Interviewer: The target is a DUF1492 domain-containing protein from Halanaerobiaceae.

Its sequence is: MTIKAGLDNSVFRFVEHELYNYQETIKDLKEINHDDIETKSSGNLLPYDRYSSNRSYPWGSSTEDCGIDLITNKIAYRMKRTIEAIGRAKKRLDDEKKELFRLKYQKGMSWQQITIEINISRRTYYRWRDEIVYITAEEMGLC

The starting minibinder is: MSEKEIKNLKILLEAMVYQLFRENYRNGISPEAEELFRKAMKVLESDASPDEIRKAIKEVKDFMDKQ

Designer: All structures here are computed, so every effect on binding is a prediction rather than a measurement.

Interviewer: Does replacing two binder residues, N8->A and N27->L, enhance binding to the target?

Designer: No, predicted binding falls sharply. Binder N8, in helix 1, rests against target D8 and S10 and hydrogen-bonds to S10, whereas alanine only grazes S10. Binder position 27 makes no lasting target contact either way. That points to the loss of N8, though the replacements aren't separated. The starting design remains the current lead.

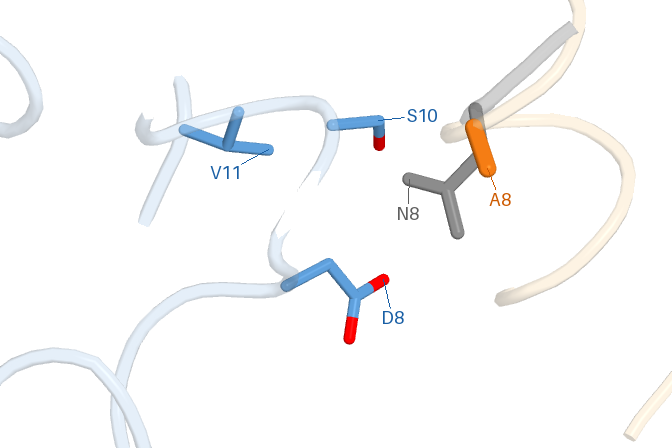
Binder N8->A, with the old side chain gray, the new one orange, and target D8, S10 and V11 blue. In every panel, a dashed line is a polar contact in that particular model; the text counts only contacts that most of the models share.

Interviewer: Should F37->Y be considered a gain-of-binding replacement?

Designer: No, it is predicted to lose a great deal of binding. Binder F37, in helix 2, lies against target I75, and with tyrosine the complex has no reliable pose. The added hydroxyl may be poorly accommodated at this nonpolar contact. F37 stays.

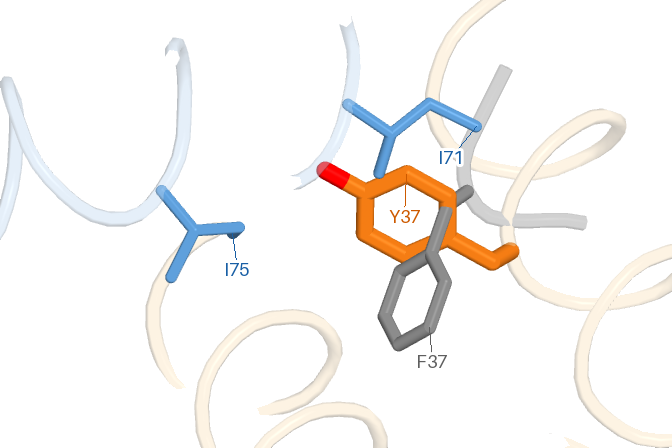
Binder F37->Y beside target I71 and I75.

Interviewer: I'm thinking about E14->Y with R22->G. Is it worth it?

Designer: Probably not; binding is predicted to fall steeply. In helix 1, binder E14 forms a salt bridge with target R78. Binder R22 forms another with target E18, hydrogen-bonds to T25 and touches N21 and M79. The variant can't be placed with confidence. Glycine has no side chain for those contacts and tends to destabilize helices, but the tyrosine may share the blame. Neither is kept.

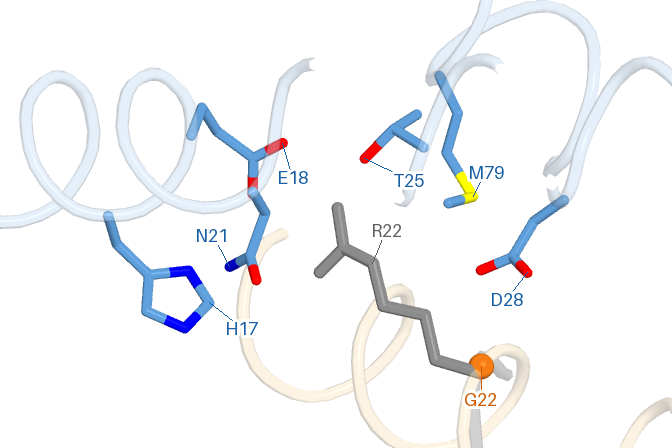
Binder R22->G, laid onto the earlier pose, near target E18, N21, T25 and M79.

Interviewer: Tell me whether Y18->F leaves binding better or worse than in the current lead.

Designer: Better, by prediction, and this becomes the current lead. Binder Y18, in helix 1, sits among target F14, E18, R78 and M79 and hydrogen-bonds to the R78 backbone. Phenylalanine gives up that bond but keeps the packing. Perhaps the bond doesn't repay the cost of taking the hydroxyl out of water.

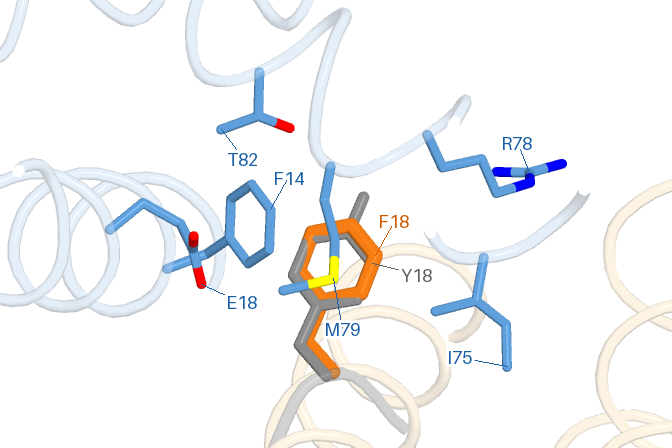
Binder Y18->F among target F14, E18, R78 and M79.

Interviewer: Does F21->M render the binder less effective?

Designer: Yes, the modelled binding is far weaker. Binder F21, in helix 1, nestles against target I32, T72, I75 and M79, while methionine yields no dependable pose. Both are hydrophobic, so this patch seems to need the ring's breadth and rigidity as well. F21 stays.

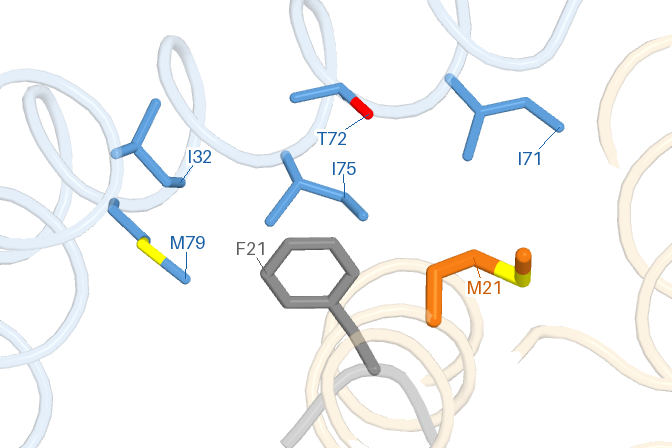
Binder F21->M with target I32, T72, I75 and M79.

Interviewer: How would I11->T change the binder's engagement with the target?

Designer: It weakens predicted engagement and is dropped. Binder I11, in helix 1, touches target F14 and L142, but threonine reaches only L142. A shorter, more polar side chain is probably a poorer partner for these hydrophobic residues.

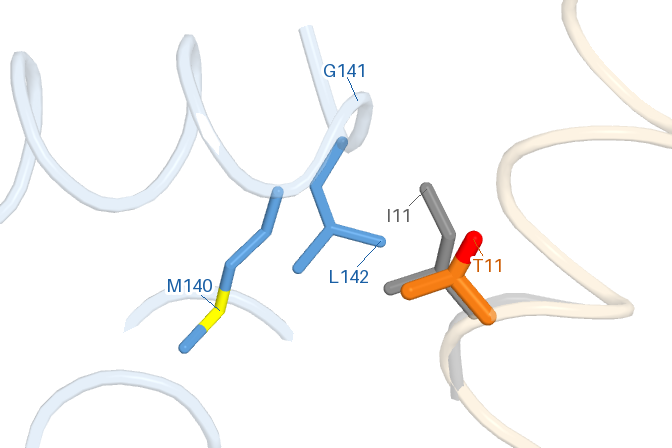
Binder I11->T, with the old binder laid onto the new pose, near target M140, G141 and L142.

Interviewer: Does E14->Q together with Y25->R enhance binding?

Designer: Yes, predicted binding improves, and both enter the current lead. Binder Q14 trades the salt bridge with target R78 for a hydrogen bond and also meets target F14. Further along helix 1, binder R25 keeps the tyrosine's contact with target I32 and exchanges a hydrogen bond to D35 for a salt bridge with E31. Binder F18 also gains contact with target I75. Arginine plausibly suits that acidic stretch, but neither replacement can take the credit alone.

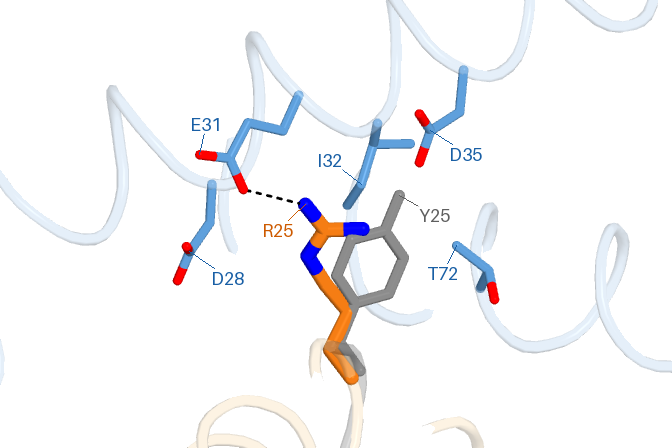
Binder Y25->R beside target E31, I32 and D35.

Interviewer: Does L44->P count as a gain-of-binding replacement?

Designer: No, a large loss is predicted. Binder L44 leans on target R78, and the proline variant has no trustworthy pose. Proline lacks the backbone NH that helices use for hydrogen bonding, so it may distort helix 2 as well as removing the leucine contact. L44 stays.

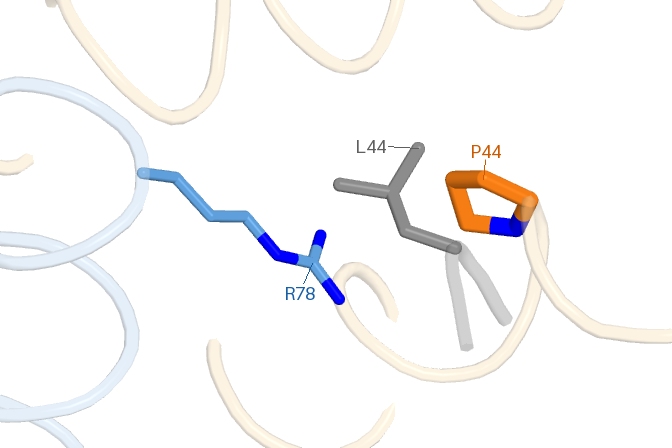
Binder L44->P near target R78.

Interviewer: What about Q19->E with E45->R? Is that step worthwhile?

Designer: Probably not; binding is expected to drop greatly. Binder Q19, in helix 1, only brushes target H17, while binder E45, in helix 2, forms a salt bridge with target K74. Arginine would put a positive charge by that lysine, a plausible cause. However, the variant's placement is uncertain, and Q19->E may matter too. Both are dropped.

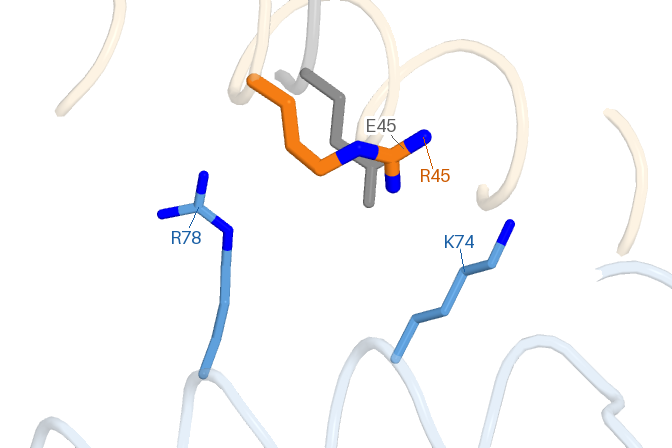
Binder E45->R with target K74 and R78.

Interviewer: Tell me whether N8->D with Q14->K binds better or worse than the current lead.

Designer: Much worse in the prediction, so neither is kept. Binder N8 hydrogen-bonds to target D8 and S10, and binder Q14 to target R78. No convincing pose emerges for the variant. Each replacement could bring like charges together: aspartate beside target D8, and lysine beside target R78.

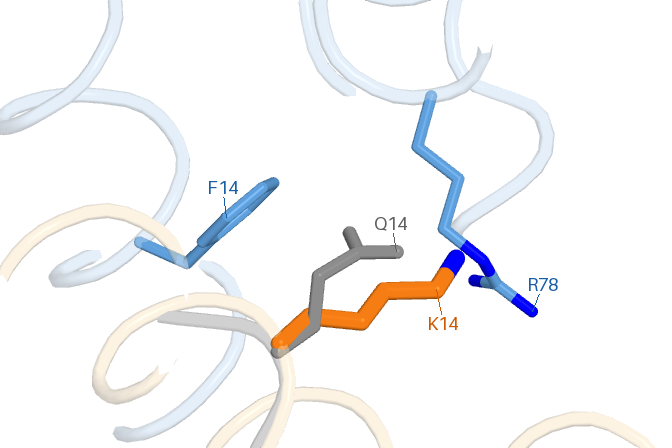
Binder Q14->K, laid onto the earlier pose, with target F14 and R78.

Interviewer: Do E34->D and L44->S make the binder less effective?

Designer: Yes, it is predicted to bind far less well. In helix 2, binder E34 touches target I68 and binder L44 touches target R78. The shorter side chains might fail to reach these partners, and both favor helices less. Without a reliable pose for the variant, that remains an inference. The current lead stands.

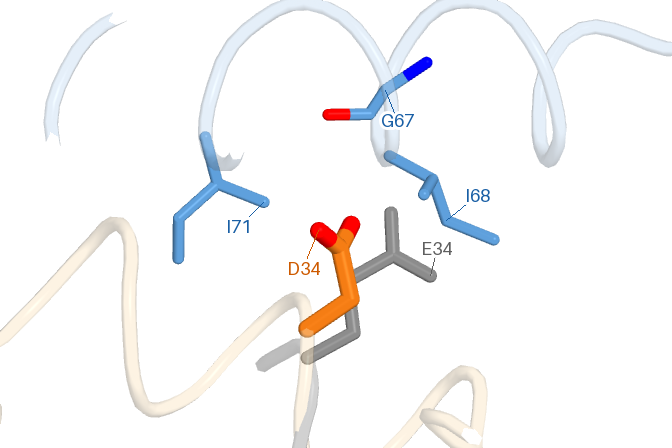
Binder E34->D near target G67, I68 and I71.

Interviewer: How would R22->M with L44->Y change engagement?

Designer: It greatly weakens computed engagement, and both are discarded. Methionine can't reproduce binder R22's salt bridge with target E18 and is a poor substitute in its hydrogen bond to T25. Tyrosine may fit against target R78 less well than leucine. The new pose is unresolved, and either replacement could be responsible.

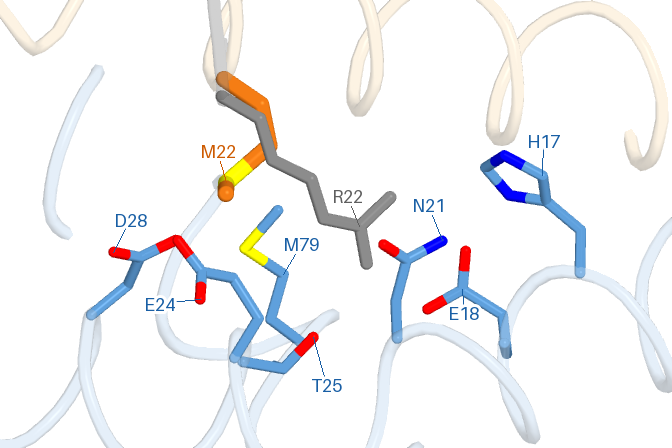
Binder R22->M, laid onto the earlier pose, among target E18, N21, T25 and M79.

Interviewer: Does K7->F enhance binding?

Designer: No, predicted binding is essentially unaltered. Binder K7, in helix 1, touches target L142 and hydrogen-bonds to its backbone. Phenylalanine loses the bond but lies against target V11 and L142. Elsewhere, binder I11 picks up target S10, and binder R26 is no longer close to the like-charged target K27. These gains and the lost bond may cancel. K7 stays.

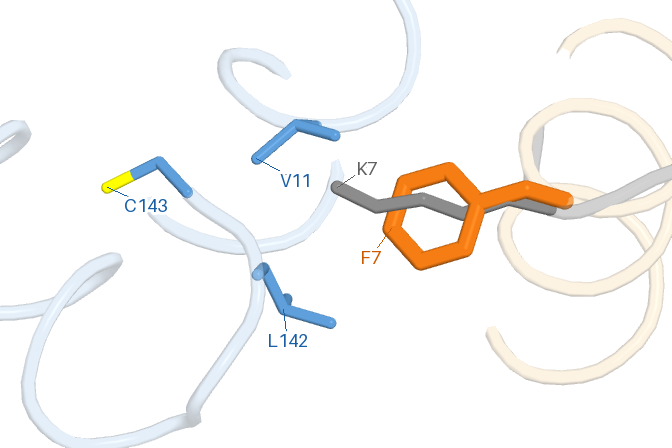
Binder K7->F beside target V11, L142 and C143.

Interviewer: Should A15->S with F18->L be considered a gain-of-binding variant?

Designer: No, it loses heavily in predicted binding. Binder position 15, in helix 1, touches target F14 either way. Leucine at binder position 18 keeps only target F14, losing E18, I75, R78 and M79. Binder R22 also loses target M79, although binder Q19 gains a hydrogen bond to target H17. The missing ring is the likelier cause, but this step doesn't isolate it. Neither is kept.

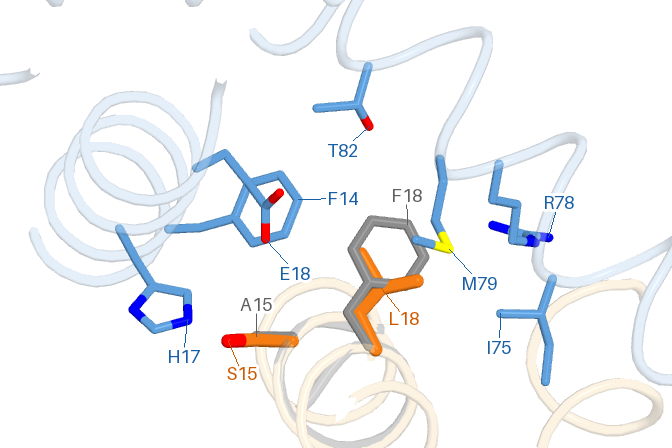
Binder F18->L and A15->S with target F14, E18, I75, R78 and M79.

Interviewer: I'm thinking about K4->E. Is it worth it?

Designer: Not for binding; little change is expected. Binder K4, early in helix 1, forms a salt bridge with target D8, and glutamate puts a like charge there instead. Binder F18 also loses target I75, while binder R26 no longer sits near target K27. The contacts don't readily explain the neutral result. K4 stays.

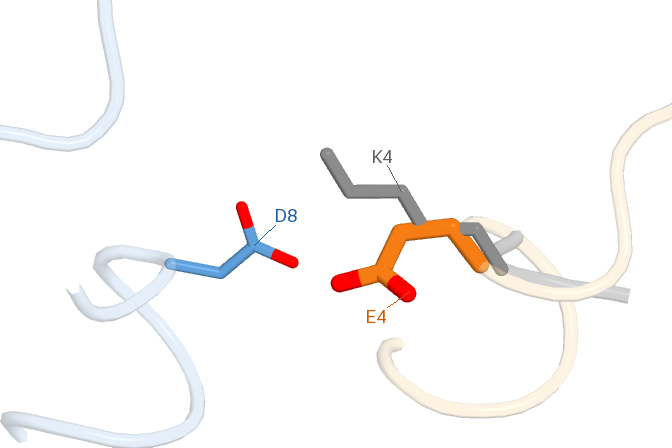
Binder K4->E near target D8.

Interviewer: Tell me whether I11->V with M41->L leaves binding better or worse.

Designer: Better, as modelled, and both join the current lead. Binder V11 keeps target F14 and L142 and adds target V11. In helix 2, binder L41 keeps target K74 and I75 and exchanges R78 for I71. Binder E34 also reaches target I71, while binder N8 loses its hydrogen bond to target S10. The hydrophobic fit may be closer, though each replacement's share is unknown. Valine is about the size of threonine, which suggests that polarity was the trouble with I11->T.

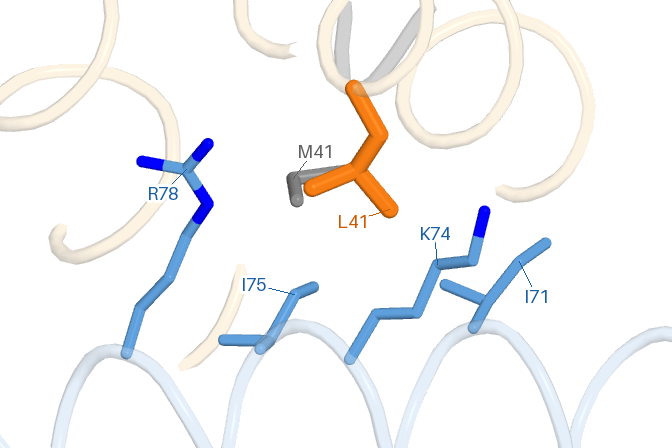
Binder M41->L with target I71, K74, I75 and R78.

Interviewer: Do E34->W and L44->Q render the binder less effective?

Designer: Yes, predicted binding is weaker, so neither is kept. Binder W34 touches target I68 and I71, as glutamate does, so its bulk brings no new partner. Binder Q44 only skims target R78, and binder I29, in the loop, loses target I68. The reduced packing may explain the decline.

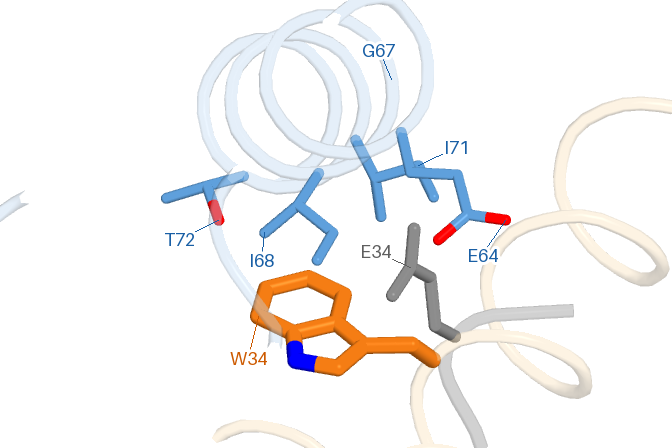
Binder E34->W near target I68 and I71.

Interviewer: Which design comes out best overall?

Designer: The one carrying I11->V, E14->Q, Y18->F, Y25->R and M41->L. It is predicted to bind far better than the start, and its interface is modelled with confidence.

Its sequence is: MSEKEIKNLKVLLQAMVFQLFRENRRNGISPEAEELFRKALKVLESDASPDEIRKAIKEVKDFMDKQ

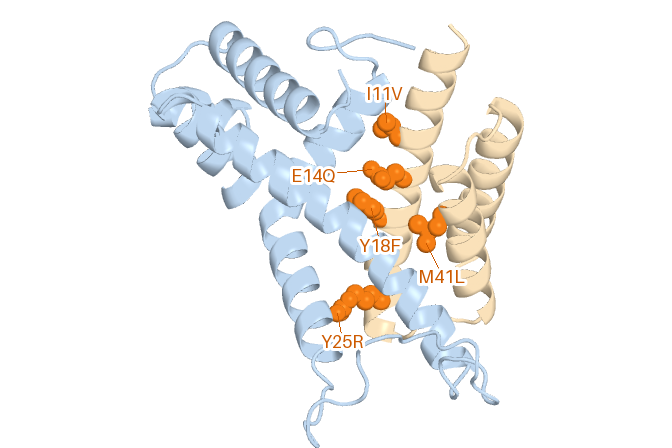
The final complex, with the target pale blue, the binder pale orange and side chains that differ from the start as orange spheres.

Interviewer: What does this target want from a binder?

Designer: The predictions favor a hydrophobic center, with phenylalanines at binder positions 18, 21 and 37 covering target F14, I32, I71, I75 and M79. Tyrosine does worse than phenylalanine at 18 and 37, as does methionine at 21. Aliphatic binder residues surround these rings: V11 and L41, favored as a pair, and L44 against target R78.

Around that center, they favor matched polar partners. Binder N8 hydrogen-bonds to target D8, binder R22 pairs with target E18, and binder E45 with target K74. Binder Q14 and R25, also favored together, meet target R78 and the acidic E31 and D35, respectively. Binder positions 4 and 7 appear more tolerant.

The predictions argue against a polar side chain at binder position 11 and proline at 44. On the less direct evidence of paired replacements, they also discourage giving up binder N8, R22 or L44, or placing positive charges opposite target K74 and R78.